# Mutations in a nanobody designed against a phage tail assembly protein

Target sequence: MNAVIDPKEFDAAQAAAAKAAAAADPYTYTHKLQKPLDYEGKHYESLTFNWGKLTGNDSIAIEAELTALNQPVIIPSMSAGYLIRMACRACTEPIGVDVIGAMSIRDYNTIRTKARNFLLRSDL

Starting nanobody (VHH) sequence: QVQLVESGGGLVQAGGSLRLSCAASGIDPDYSRMAWYRQDPGKQRALVARITSDGITEYDDSVKGRFTISRDNAKNTVHLQMNSLKPEDTAVYYCNAFDRMIGLDYWGQGTQVTVSS

Predicted starting complex, target first:
């Protein structure tokens, strides 16, 4: 009968809920790659971004980096170069613009959009 | 500023060994891919060996089993141990660092390796 909960299903649901609650930090985003990536001998299936570890010093450094590339930032939330470097600095793995650039364009754009959305959130 | 300083090149007889060293400054070792390239006259630089910040290596087929790339992130150095050298290994060797945060390659000034018969 569809309304009766199997005890084993209940325990699995509790474990999943506890794991989801531990990952419910609004400053953390885990991206599952739509197209997994093999790059420089590493296999990537997901990446986790901890936006909360970023400070103003990260923003200053990103802008200095882009200025050195003759690509000065006018509006950070409108700059792909800024947003991908922001994501790299937030990533729990030490990835760079080369890894981001090697992703499928859908994975790239999703990660960039998540960085932009975090940068623009006023409710935090 | 990023600086790469090579050392350890020179003249050696075939079958001998050399150890190239490259000291890097101004680049974070956790975000750098280091490599050795060689350049023959009139040709583009060709990859010899590379190593990621966490030690994943790749070698050109012609040097596999003879050359070993290694790095010391605490000292921000990279080395190329060149064993069983052949006259064909004669070239200018360049240290390369890719700063994957900025997205730029940096190059040393090169060191000559000459292998005589």
């Amino acid at each position: 009968m569809n309304a009766v909960i199997d005890p084993k299903e209940f325990d699995a649901a509790q474990a999943a809920a506890a794991k989801a609650a531990a990952a419910a930090d609004p400053y953390t985003y885990t991206h599952k790659l739509q197209k997994p990536l093999d790059y420089e001998g590493k296999h990537y299936e997901s990446l986790t971004f901890n936006w909360g570890k970023l400070t103003g010093n990260d923003s200053i450094a990103i802008e200095a980096e882009l200025t050195a590339l003759n690509q000065p930032v006018i509006i950070p939330s409108m700059s792909a170069g800024y947003l991908i470097r922001m994501a790299c600095r937030a990533c729990t793995e030490p990835i760079g613009v080369d890894v981001i650039g090697a992703m499928s364009i859908r994975d790239y754009n999703t990660i960039r959009t998540k960085a932009r959305n975090f940068l623009l959130r006023s409710d935090l | 500023q990023v600086q790469l300083v090579e050392s350890g090149g020179g003249l050696v007889q075939a079958g001998g060994s050399l150890r190239l060293s490259c000291a890097a400054s101004g680049i974070d070792p956790d975000y750098s891919r280091m490599a050795w390239y060689r350049q023959d006259p009139g040709k583009q630089r060709a990859l010899v060996a590379r190593i990621t910040s966490d030690g994943i290596t790749e070698y050109d087929d012609s040097v596999k089993g003879r050359f070993t790339i290694s790095r010391d992130n605490a000292k921000n150095t990279v080395h190329l141990q060149m064993n069983s050298l052949k006259p064909e290994d004669t070239a200018v060797y360049y240290c390369n660092a890719f700063d994957r945060m900025i997205g730029l390659d940096y190059w040393g000034q090169g060191t000559q390796v000459t292998v005589s018969s």

The target site comprised helical residues E65, L69, R85, C88, R89, V97 and D98, strand residues Y39 and K42, and loop residues E40, G41, P94, I95 and G96. Every structure and binding effect described here was predicted by computation, not measured. Numbering is sequential along each chain, without an antibody scheme. All mutations were in the binder, and each mutant was built from and compared with the incumbent, the best design up to that point.

## 1. D105→E

With D105→E included, the binder was predicted to underperform the incumbent, the starting design. Neither acid made steady target contact from this CDR3 position. Binder R100 stopped packing on target G96, suggesting an indirect effect on the loop.

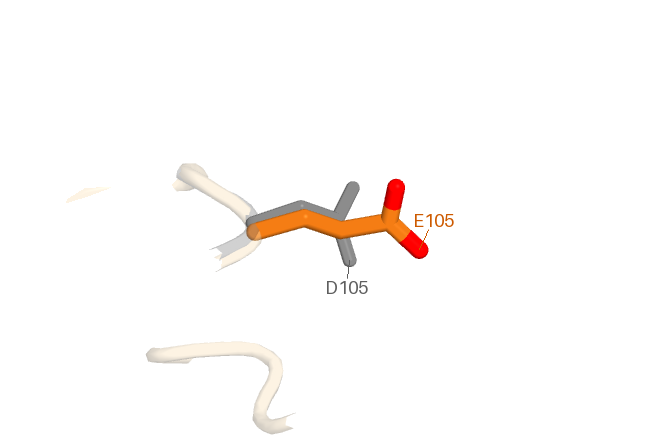
D105→E, with no target residue near enough to draw; close-ups show old side chains in gray, new ones in orange and target residues in blue. These views use one predicted model apiece and draw its polar contacts as dashes; the text counts only contacts that most of the models share.

## 2. Y31→L and T52→V

If Y31→L and T52→V were made, binding would probably be severely compromised. Binder Y31 (CDR1) had rested on target P94 and I95, and T52 (CDR2) on target E40. The mutant could not be placed reliably, and the loss of the aromatic ring could not be separated from that of the threonine hydroxyl.

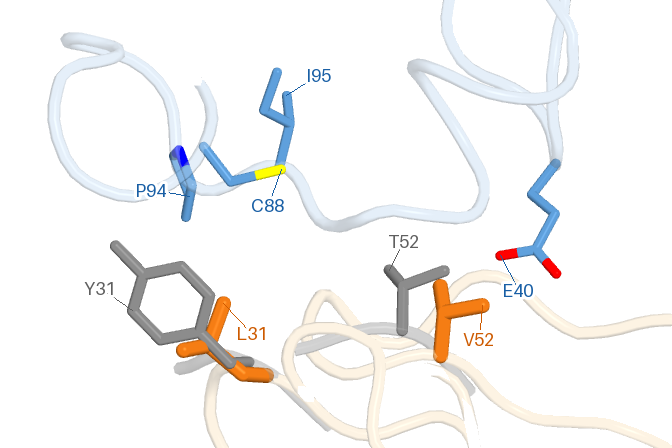
Y31→L and T52→V with target E40, C88, P94 and I95.

## 3. F98→W

Due to F98→W, the modelled interaction was undermined. The CDR3 phenylalanine had packed on target D98, and tryptophan reached target V97 as well. Binder R100 also gained contact with target I95 and a hydrogen bond to the P94 backbone. These additions did not explain the decline, although the larger ring may have strained the loop.

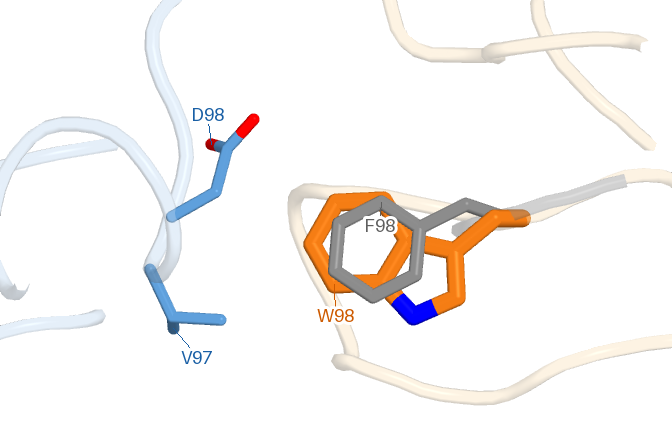
F98→W with target V97 and D98.

## 4. M101→W and G103→M

The variant with M101→W and G103→M in CDR3 was predicted to engage the target far less strongly than the incumbent, with no dependable binding geometry. Binder M101 had packed on target C88 and R89 and made a backbone hydrogen bond to R85, while G103 only grazed target V97. A rigid indole may not fit where flexible methionine did, but neither mutation was tested alone.

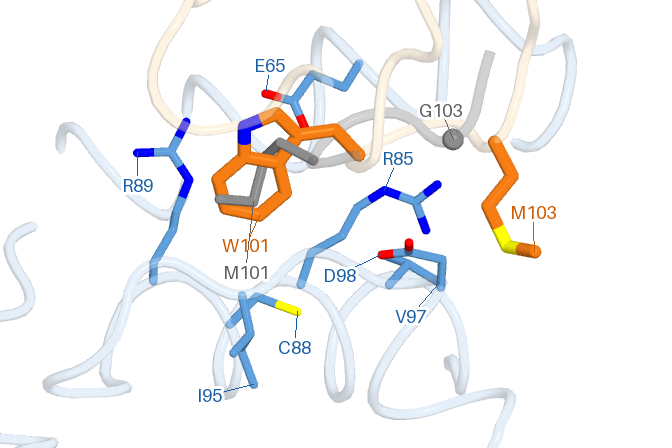
M101→W and G103→M with target E65, R85, C88, R89, I95, V97 and D98.

## 5. D30→R and F98→E

Upon D30→R and F98→E, the complex was expected to form far less readily, and its arrangement became uncertain. Binder D30 (CDR1) had only brushed target P94. Glutamate at binder position 98 replaced a ring lying against target D98 with a like charge, a plausible but unisolated cause.

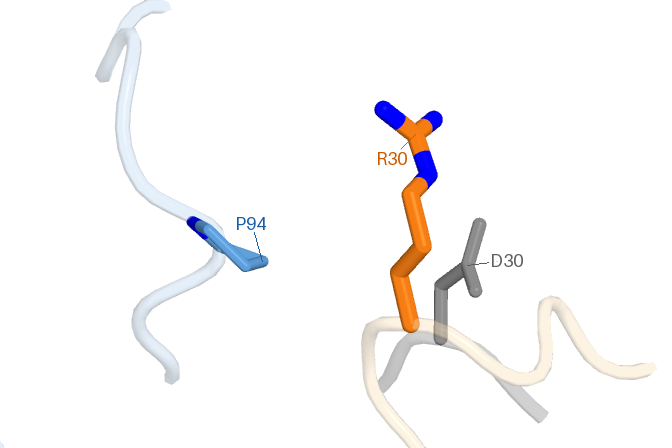
D30→R with target P94.

## 6. F98→W and R100→S

With F98→W and R100→S included, the binder was predicted to fall far behind the incumbent and had no reliable pose. F98→W alone had cost less, implicating R100→S. That CDR3 arginine had formed salt bridges with target E40 and D98, packed on G96 and D98, and hydrogen-bonded backbone to backbone with V97. Serine has neither the charge nor the length to link the two acids.

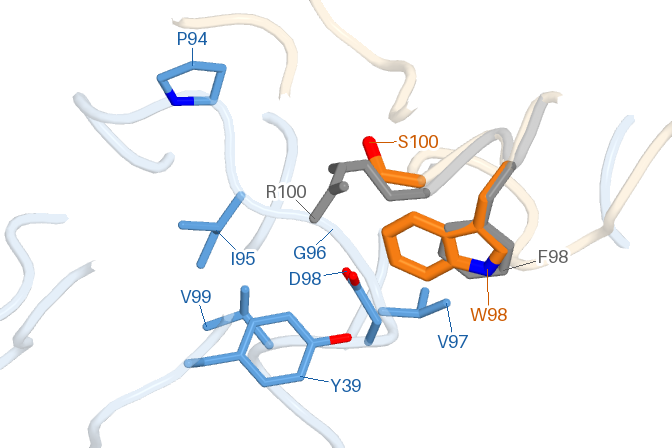
R100→S and F98→W, overlaid on the incumbent's pose, with target Y39 and P94 through V99.

## 7. R33→I, I56→Q and M101→S

If R33→I, I56→Q and M101→S were made, binding would probably be greatly weakened. The mutations removed the CDR1 salt bridge to target E40, made polar a CDR2 residue packed on target G41 and K42, and shortened the side chain lying against target C88 and R89. No trustworthy pose remained, and the loss could not be apportioned.

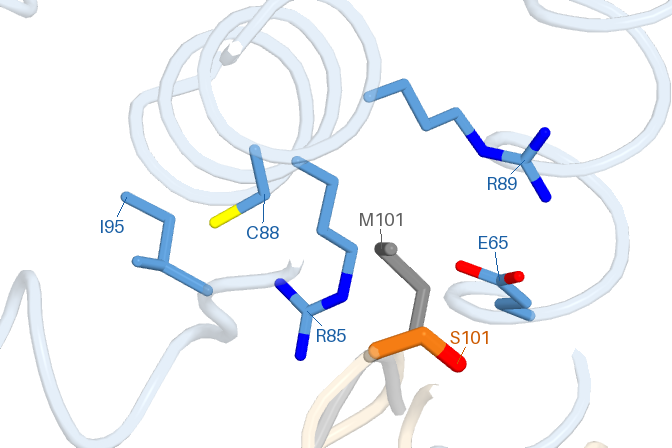
M101→S, overlaid on the incumbent's pose, with target E65, R85, C88, R89 and I95.

## 8. E58→K

Due to E58→K, the modelled interaction was reinforced, and this mutant became the incumbent. Neither residue at this CDR2 position touched the target steadily, so direct contacts did not explain the gain. Reversing the charge may have suited the target's acidic groups at longer range.

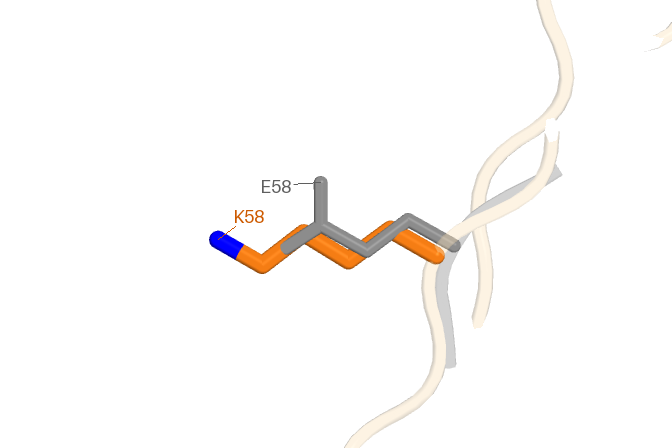
E58→K, with no target residue near enough to draw.

## 9. F98→R

The F98→R variant was predicted to engage the target far less strongly than the incumbent. Although arginine could in principle pair with target D98, it scarcely reached the residue on which phenylalanine had packed. A salt bridge that binder R50 made to target E40 in the incumbent also disappeared. Shape appeared to matter more here than complementary charge.

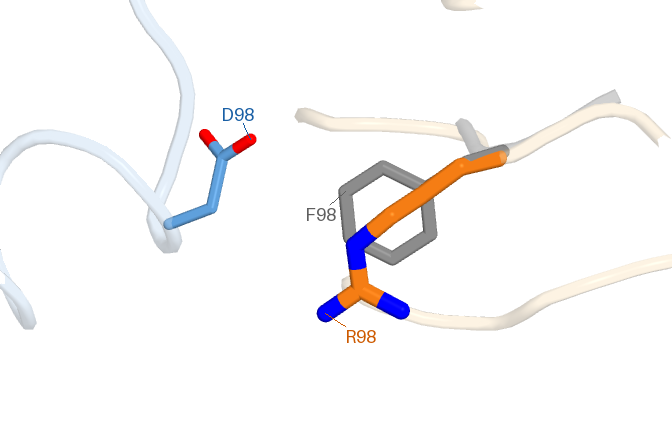
F98→R with target D98.

## 10. G103→M and L104→I

Upon G103→M and L104→I, the complex was expected to form more readily, and both mutations were carried forward. Methionine packed on target V97 and D98 where glycine had offered no side chain, while isoleucine kept only marginal contact with target L69. Binder M101 gained packing on target E65 and R85.

The added packing apparently outweighed three losses: the binder's R50 salt bridge and T52 contact with target E40, and its I102 backbone hydrogen bond to target R85. Since M103 was accommodated here, M101→W became the likelier liability in mutant 4.

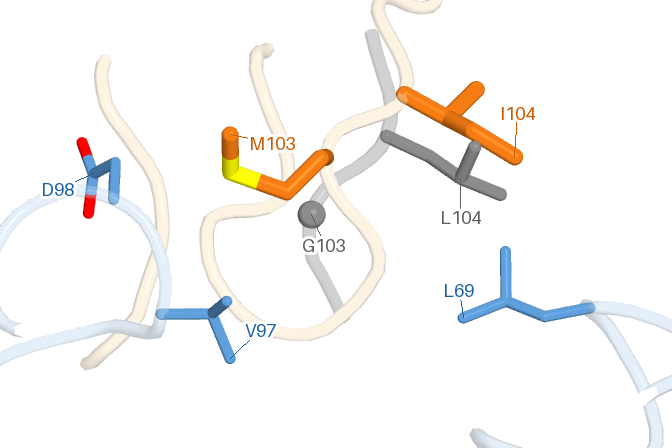
G103→M and L104→I with target L69, V97 and D98.

## 11. R50→H and I102→E

With R50→H and I102→E included, the binder was predicted to underperform the incumbent by a wide margin and could not be positioned with confidence. Binder R50 (CDR2) had by then only grazed target E40, whereas I102 (CDR3) packed on target E65 and L69. A carboxylate beside an acid and a leucine was the more obvious mismatch, though histidine may have contributed.

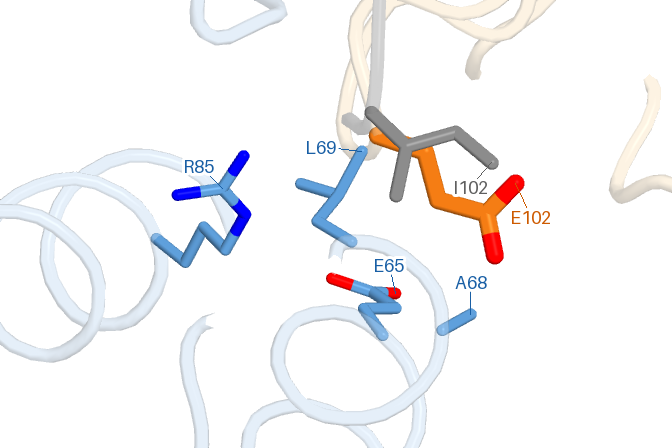
I102→E with target E65, A68, L69 and R85.

## 12. D30→R, Y31→F and I102→L

If D30→R, Y31→F and I102→L were made, binding would probably be improved, so the triple mutant became the incumbent. Binder D30 had come to pack on target P94, and arginine touched P94 and R89 only lightly. The ring at position 31, now without its hydroxyl, moved from target P94 and I95 to R89, while binder D54 gained packing on P94. Leucine preserved the contacts with target E65 and L69. No single mutation could be credited, but the tolerance of R30 pointed toward F98→E in mutant 5.

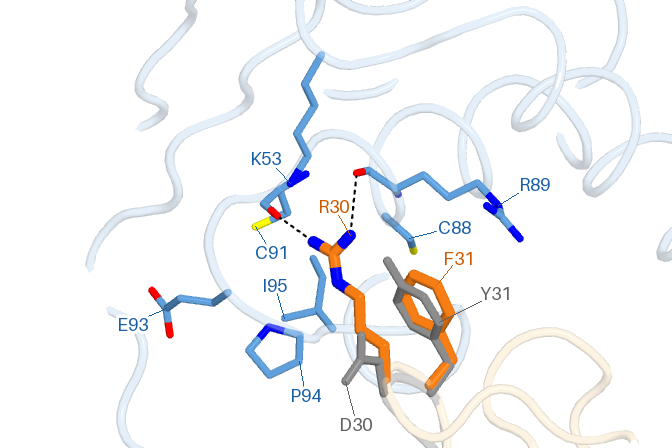
Y31→F and D30→R with target K53, C88, R89, C91, E93, P94 and I95.

## 13. R30→Y, F98→S and L102→W

Due to R30→Y, F98→S and L102→W, the modelled interaction was severely undermined. Tyrosine packed on target P94, but serine lost steady contact with the target, and tryptophan lay against target E65 and A68, leaving L69. Binder R100 also lost target G96, and M101 lost target E65. The pattern suggested a poorly seated CDR3, without singling out one mutation.

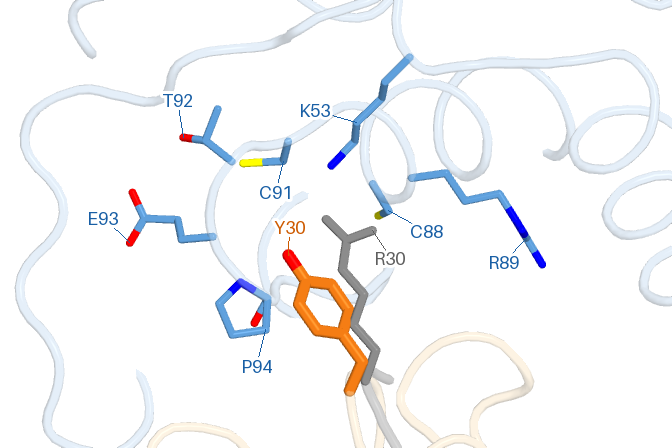
R30→Y with target K53, C88, R89 and C91 through P94.

## 14. R30→S

The R30→S variant was predicted to engage the target less strongly than the incumbent. Serine still brushed target P94 but no longer reached R89. Such faint contacts explained little, although arginine's length or charge may have helped at this edge of the site.

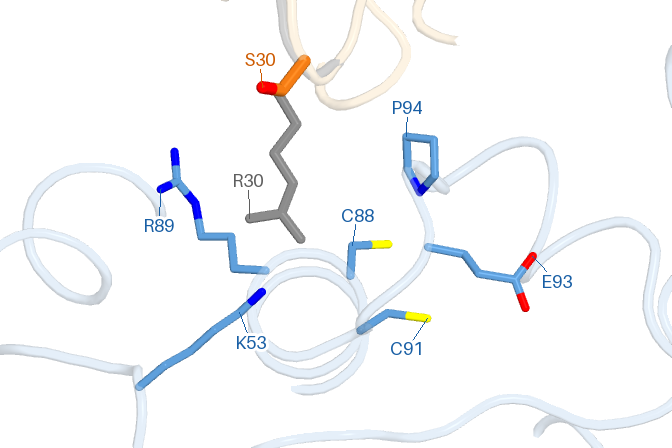
R30→S with target K53, C88, R89, C91, E93 and P94.

## 15. F31→Y and S53→R

Upon F31→Y and S53→R, the complex was expected to form about as readily as before, and the incumbent was retained. The ring at position 31 returned from target R89 to P94 and I95. In CDR2, arginine packed on target P94, which serine had only skimmed, while binder D54 lost that contact. The exchanges may have offset one another.

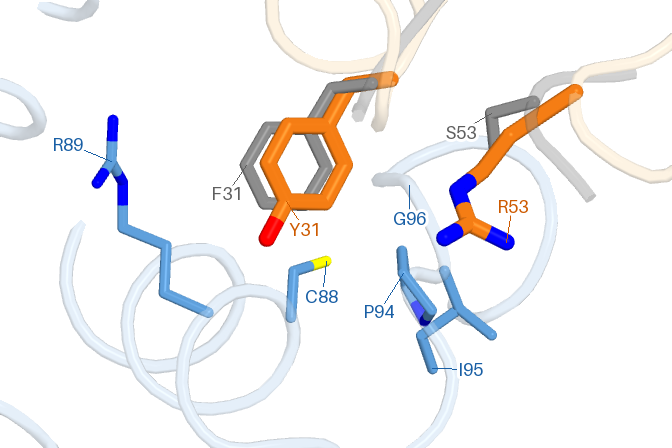
F31→Y and S53→R with target C88, R89, P94, I95 and G96.

## What the predictions favored

Mutant 12 was the best design overall, carrying D30→R, Y31→F, E58→K, I102→L, G103→M and L104→I. Its interface was modelled with confidence, and its predicted binding was far better than that of the starting design.

Final sequence: QVQLVESGGGLVQAGGSLRLSCAASGIDPRFSRMAWYRQDPGKQRALVARITSDGITKYDDSVKGRFTISRDNAKNTVHLQMNSLKPEDTAVYYCNAFDRMLMIDYWGQGTQVTVSS

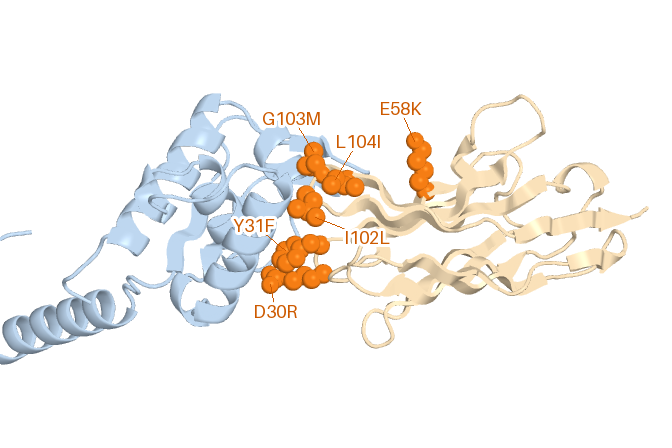
The final complex, with the target in pale blue, the binder in pale orange and side chains differing from the start as orange spheres.

The predictions favored an interface carried by CDR3, with arginine at binder position 100 linking target E40 and D98. Around it they favored moderately sized nonpolar side chains: F98 on target D98, M101 among target E65, R85, C88 and R89, leucine or isoleucine at 102 on target E65 and L69, and M103 on target V97 and D98.

Outside CDR3, binder R33 paired with target E40, and binder D54 and I56 met target K42 through a salt bridge and packing, respectively. The better designs kept an aromatic ring at binder position 31. Lysine was preferred to glutamate at 58, and arginine to serine at 30.

The predictions argued against replacing binder F98, even with a larger ring or a complementary charge, and against shortening R100 or lengthening D105. Tryptophan or serine at 101 and tryptophan or glutamate at 102 also appeared best avoided, although these were tested only alongside other mutations.